A binding site that mixes exposed nonpolar side chains with acids and bases poses a chemical problem: a binder must cover the former without stripping water from charges it cannot pair. The largely helical site considered here, on the HTH-type transcriptional regulator KmtR, is of this kind, and the binder is a nanobody. All structures and outcomes below are model predictions, not experimental results.

The target sequence is: MDPMTEAAAPAVAPAASLSHPVEPDQERLDTATETFRMLADPTRLHILWILTRGEADVTALIEQTGGSRTAVSQHLAKLRFTGLVDTRKEGRRVIYRIHDGHLSRLILEGINHADHVVTGEPPHA

The starting nanobody is: QLQLVESGGGLVQAGGSMRLSCAASRNLSKFFMGWHRQAPGKQRELVAKINSSYTGYADSVKGRFTISRDNTKNTVYLQMNSLKVEDTAVYYCAALDLSDVKLYWGQGTQVTVSS

The two are predicted to dock like this:
Amino acid sequence: MDPMTEAAAPAVAPAASLSHPVEPDQERLDTATETFRMLADPTRLHILWILTRGEADVTALIEQTGGSRTAVSQHLAKLRFTGLVDTRKEGRRVIYRIHDGHLSRLILEGINHADHVVTGEPPHA
Amino acid sequence: QLQLVESGGGLVQAGGSMRLSCAASRNLSKFFMGWHRQAPGKQRELVAKINSSYTGYADSVKGRFTISRDNTKNTVYLQMNSLKVEDTAVYYCAALDLSDVKLYWGQGTQVTVSS
């Protein structure tokens, strides 16, 4: 029984110019799964989408999502706990942001895919 | 359905060390664990977190605090060294069940750092 996990071709030393997908190890699979679980809530996904467009404080997020302060604050606590958002202080306000470009692209692609499904538009290459 | 009980808090002089413990009522292998703290009049803030893959720390405690876990004892620890008066707070153990994204809190333990 040979697992079909062929080693990737030897990497050229440049910064990922010849990168090819390497089979993820368990740590990376677990980490990615944790991230997807955190995205699997409409309100949390909405908060994250707003943050892909720019940083925001809790008041702006409540206003844009239509959620209660309690619910939005609980979602933000979970998102910060798992590292999907971080914060900085600006006077008395706490400003939330996504600093990871990969996470931002993941969120946007998820919404783009959903738009395709809702409109019935054929997938683009 | 998950209970978390903190212990080990108390009074310590600045520059001193203290170790907090968080005993859980169930196996922790499926939980994302962490410590938060809340000083009087301030928002509760994340201090340290741990899962099976990594640990993370707030900038204010990096290099001074270490989170660890012993799954055989269902316990998470926070080793706090080089304590500052600014570390005075109630410290809360937290657990996130990633399967349903449910967050559990302990009752808190007081840490007071005196000059």

Numbering is sequential along each chain and follows no antibody convention. Initially, binder Phe32 in CDR1, framework His36 and Leu46, and CDR3 Ala94, Leu96 and Leu103 surround target Phe81, while binder Leu98 and Val101 reach the helix bearing target Glu34 and Met38. Each variant is made from the best design so far, called the parent.

The first mutation, F32L in CDR1, gives a predicted gain and is carried forward. Leucine retains the ring's contacts with target Phe81 and Thr82. Binder Asn51 and Ser53 lose their contacts, but Lys49 gains a hydrogen bond to the backbone of target Phe81, and Val101 reaches target Arg37. The smaller side chain may let the surfaces settle differently.

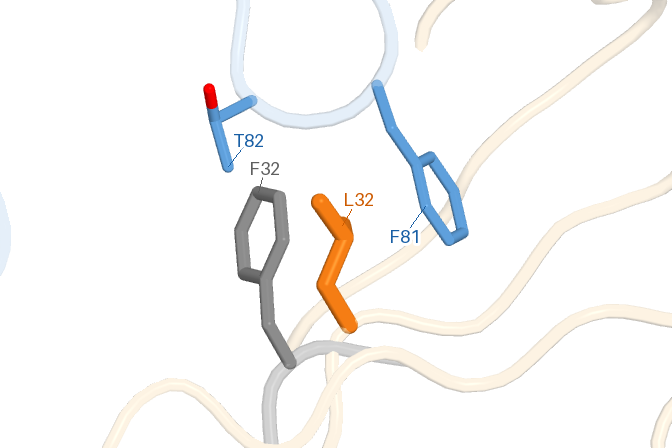
F32L beside target Phe81 and Thr82, with the old side chain gray, the new one orange and target residues blue. Throughout, dashed lines are the polar contacts of just the one model drawn; the description keeps to bonds found in a majority of the models.

L98F, in CDR3, is expected to enhance affinity and joins the parent. Leucine met only target Glu34, whereas phenylalanine also reaches Met38 and Thr82, probably burying more nonpolar surface. Elsewhere, binder Ser53 gains a hydrogen bond to target Glu27, and binder Leu96 meets target Lys78.

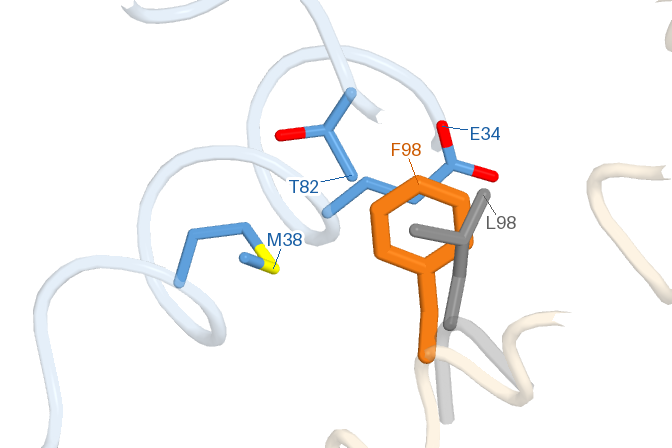
L98F with target Glu34, Met38 and Thr82.

Combining L32Y with K49Y in CDR2 brings a large predicted loss. Tyr32 adds a hydrogen bond to target Glu34, but Tyr49 only grazes target Phe81 and lacks lysine's bond to its backbone. The binder shifts, and its Leu96 and Leu103 leave target Lys78. Either tyrosine could be responsible.

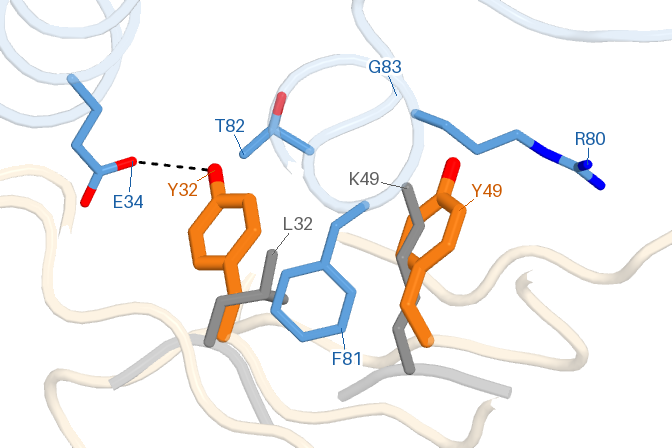
L32Y and K49Y with target Glu34, Phe81, Thr82 and Gly83.

The CDR3 mutation L103M leaves predicted affinity essentially unchanged, so the parent stands. Methionine lies against target Lys78 and Phe81 as leucine did, consistent with their similar size and nonpolar character.

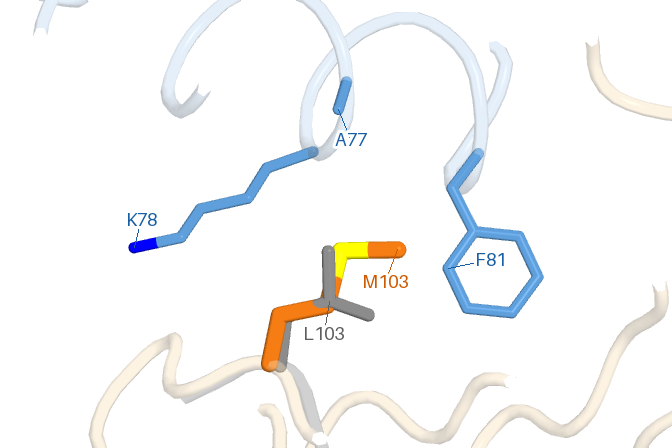
L103M beside target Ala77, Lys78 and Phe81.

A variant carrying K49L and L103V is strongly disfavored by the calculation. Leu49 still touches target Phe81 but has no side-chain donor for its backbone, while Val103 keeps leucine's partners. The missing hydrogen bond is a plausible cause, although CDR3 contacts also rearrange and neither mutation is tested alone.

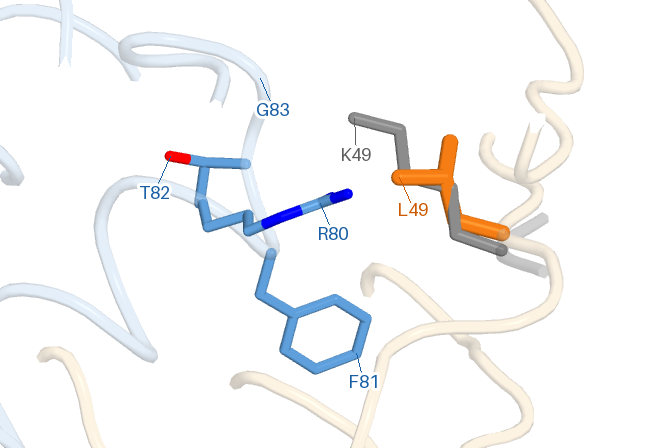
K49L with target Arg80, Phe81, Thr82 and Gly83.

With Y54N in CDR2 and L96D in CDR3, the nanobody is expected to be a much weaker binder. Position 54 stays peripheral. Asp96 forms a salt bridge with target Lys78 but loses target Thr82, and the pose moves. Placing a carboxylate against target Phe81 may cost more in desolvation than the ion pair returns, though the double mutation leaves this uncertain.

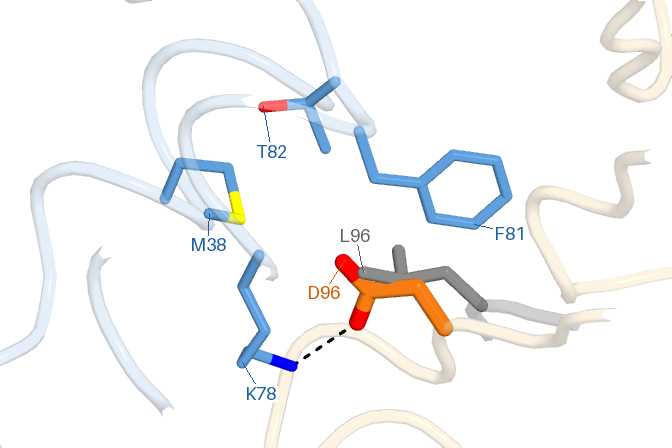
L96D among target Met38, Lys78, Phe81 and Thr82.

F98D is expected to reduce affinity sharply. The ring's packing against target Glu34, Met38 and Thr82 gives way to a salt bridge with target Arg37, and the binder shifts. Aspartate also lies near the like charge of Glu34, so repulsion and lost packing probably outweigh the new pairing.

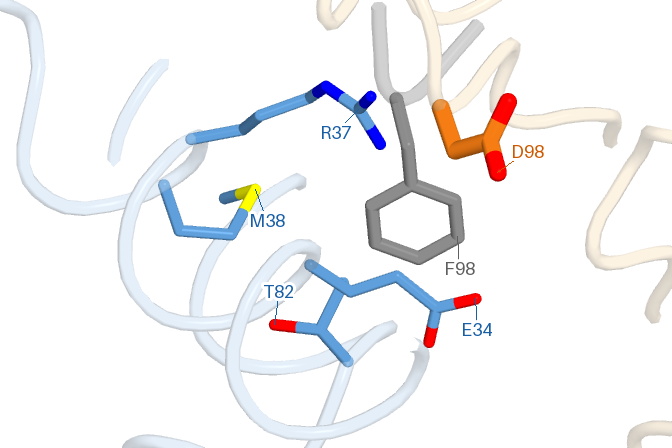
F98D with target Glu34, Arg37, Met38 and Thr82.

The calculation is largely indifferent to S53N in CDR2, which is not retained. Serine's hydrogen bond to target Glu27 becomes a simple contact as the pose adjusts, suggesting that this bond contributes little.

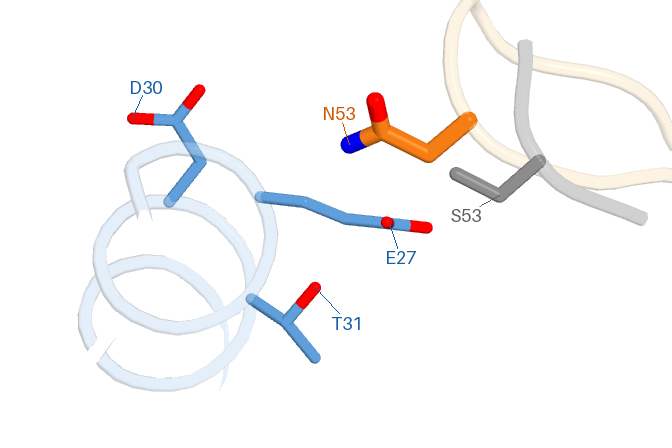
S53N near target Glu27, Asp30 and Thr31.

Exchanging isomers through L32I produces a large predicted loss. Isoleucine keeps target Phe81 but misses Thr82, and binder Leu96 parts from target Lys78. Since size and polarity hardly change, branching next to the backbone appears to fit this space poorly.

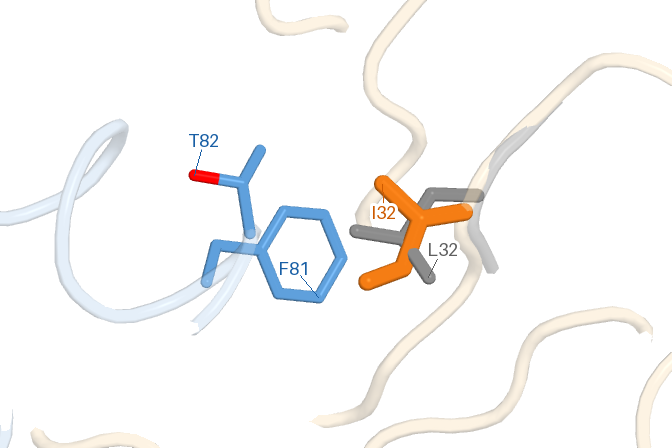
L32I beside target Phe81 and Thr82.

S99T, in CDR3, is predicted to be about neutral, and serine stays. A backbone hydrogen bond with target Arg37 fades to a glancing contact, apparently at little cost.

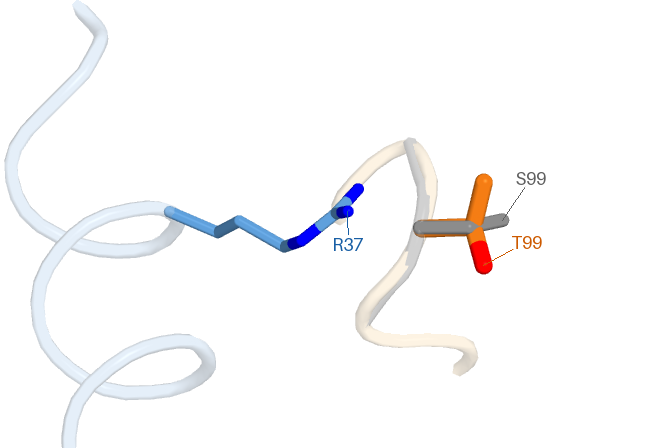
S99T next to target Arg37.

Further along CDR3, V101F is heavily disfavored by the calculation. Like valine, phenylalanine contacts target Arg37, Met38 and Arg44 and makes a backbone hydrogen bond with Lys78, so these contacts do not explain the result. The pose shifts and binder Leu46 leaves target Arg80, perhaps because the ring needs more room.

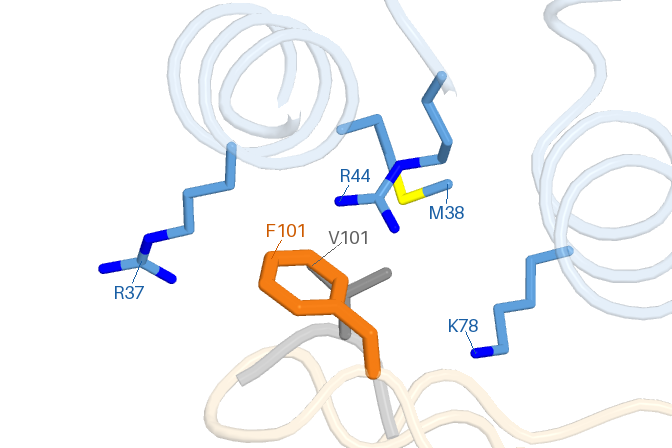
V101F among target Arg37, Met38, Arg44 and Lys78.

The adjacent CDR1 mutations L32D and M33V are expected to give a far weaker binder. This variant cannot be placed reliably on the target, so its contacts are unknown. A charge where leucine covered target Phe81 and Thr82 is a likely liability, but replacing the marginally contacting Met33 may also matter.

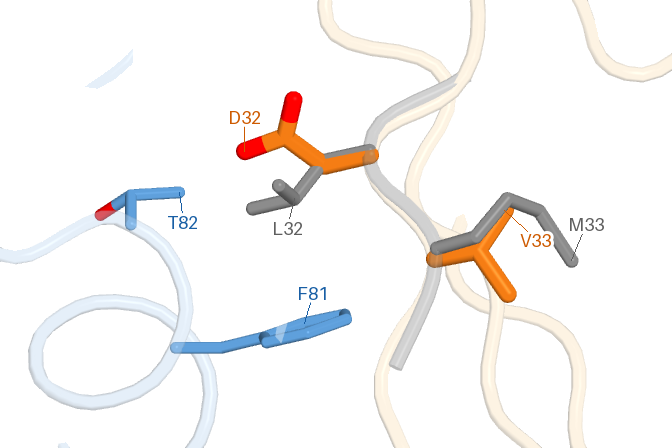
L32D and M33V laid onto the parent's pose, with target Phe81 and Thr82.

Pairing M33L with S52R in CDR2 yields a predicted gain, and this variant becomes the parent. Leu33, like methionine, only brushes target Phe81, and neither serine nor arginine at 52 has a persistent partner. The pose shifts and binder Leu46 loses target Arg80. These contacts do not explain the gain, and neither mutation can be credited separately.

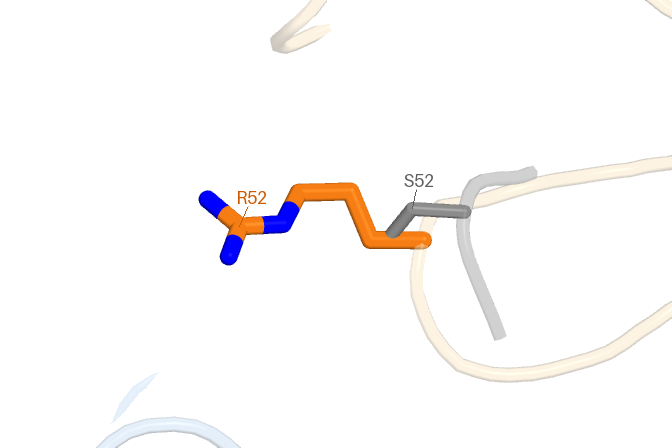
S52R, with no target residue close enough to be drawn.

A94L and V101W, both in CDR3, are together expected to reduce affinity greatly. Leu94 still meets target Phe81, while Trp101 gains packing against target Lys78 and Thr82 but loses Arg37. Binder Leu96, Ser99 and Leu103 all give up interactions, as though the added bulk displaces the loop.

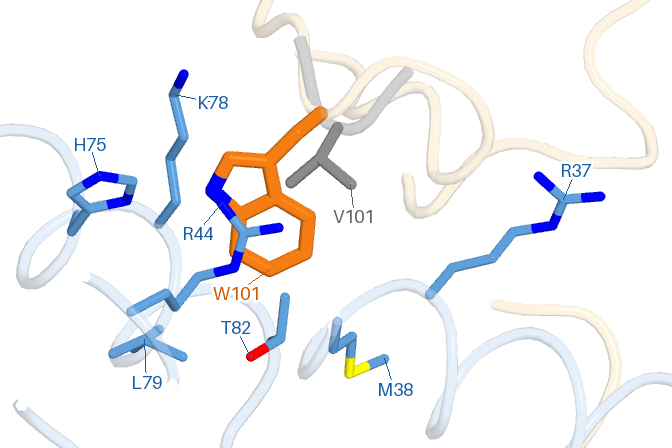
V101W with nearby target residues, including Met38, Arg44, Lys78 and Thr82.

For K49L with A94I, the predicted loss is large. Ile94 keeps alanine's contact with target Phe81, but Leu49 abandons that residue, hydrogen bond included, for target Met4. Binder Ser99 and Val101 also release target Arg37. Both lysine's removal and crowding at 94 could contribute.

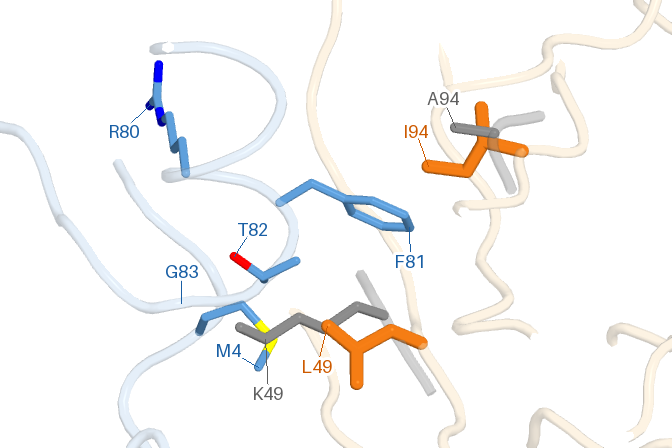
K49L and A94I with target Met4 and Arg80 through Gly83.

The F98P variant is expected to be a much weaker binder. Proline touches target Glu34 but not Met38 or Thr82, and binder Val101 loses target Arg44. Proline may distort the loop, yet leucine and aspartate miss the same two residues, which supports a role for the ring's reach.

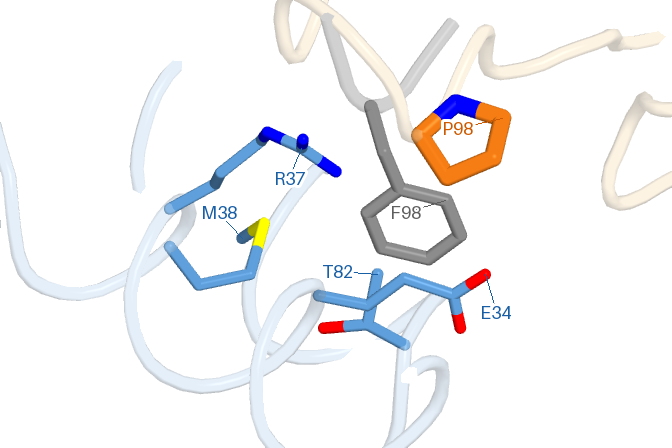
F98P with target Glu34, Arg37, Met38 and Thr82.

L103F is disfavored by the calculation. The ring keeps target Lys78 and Phe81 and adds Ala77, but binder Ala94 loses target Phe81, and binder Leu96 loses target Lys78 and Thr82. It seems to gain contact at its neighbors' expense, which flexible methionine avoids.

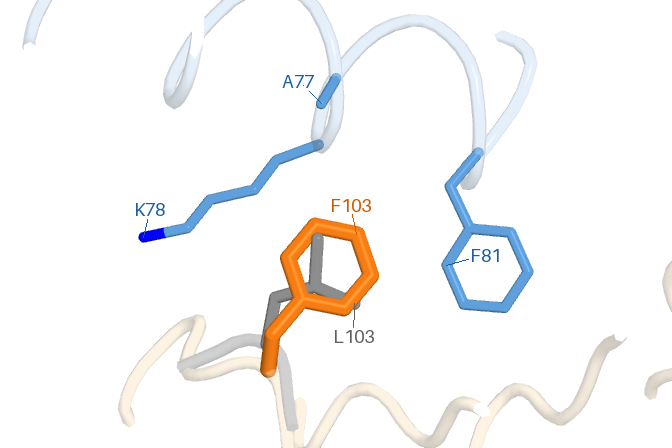
L103F beside target Ala77, Lys78 and Phe81.

G34P, in the binder's CDR1, gives a large predicted loss. Proline rests against target Phe81, which glycine scarcely reached, but binder Leu46 and Lys49 lose their hold on that residue, including the hydrogen bond. Glycine probably leaves room for the target's ring, and proline may also strain the binder's backbone.

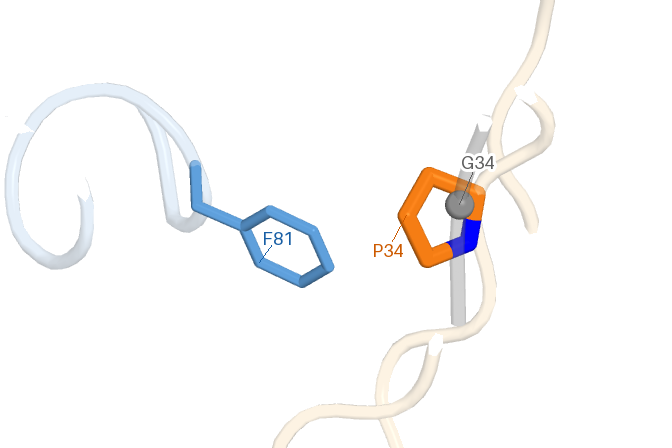
G34P next to target Phe81.

The best design overall carries F32L, M33L, S52R and L98F. It is expected to be a much stronger binder than the starting nanobody, and its interface is predicted with confidence.

Its sequence is: QLQLVESGGGLVQAGGSMRLSCAASRNLSKFLLGWHRQAPGKQRELVAKINRSYTGYADSVKGRFTISRDNTKNTVYLQMNSLKVEDTAVYYCAALDFSDVKLYWGQGTQVTVSS

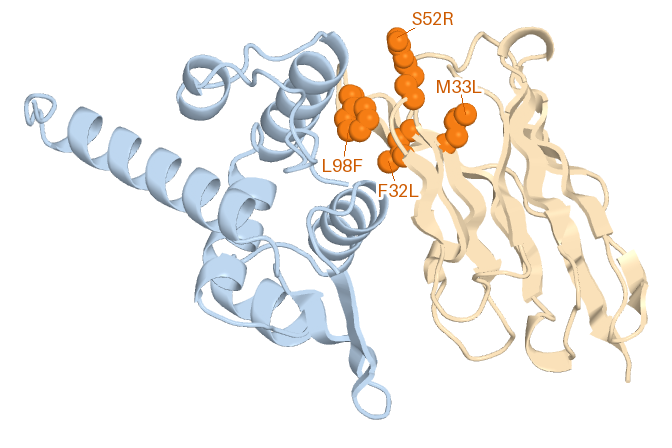
The final complex, with the target pale blue, the binder pale orange and side chains that differ from the start as orange spheres.

The predictions favor a binder that encloses target Phe81 in a close-fitting, mostly nonpolar pocket, formed here by binder Leu32, His36, Leu46, Lys49, Ala94, Leu96 and Leu103. Leucine is preferred at 32 over phenylalanine and isoleucine, and either leucine or methionine suits 103. The predictions also support keeping glycine at 34 and, on the evidence of double mutations only, alanine at 94, leucine at 96 and lysine at 49, where it bonds to the target backbone. Beside this pocket, they favor an aromatic ring at 98 spanning target Glu34, Met38 and Thr82, and a compact valine at 101. The hydrogen bonds at binder positions 53 and 99 appear dispensable. What the calculation disfavors is added bulk at 101 or within the pocket, proline at 34 or 98, and aspartate in place of a nonpolar contact, even where it forms a salt bridge.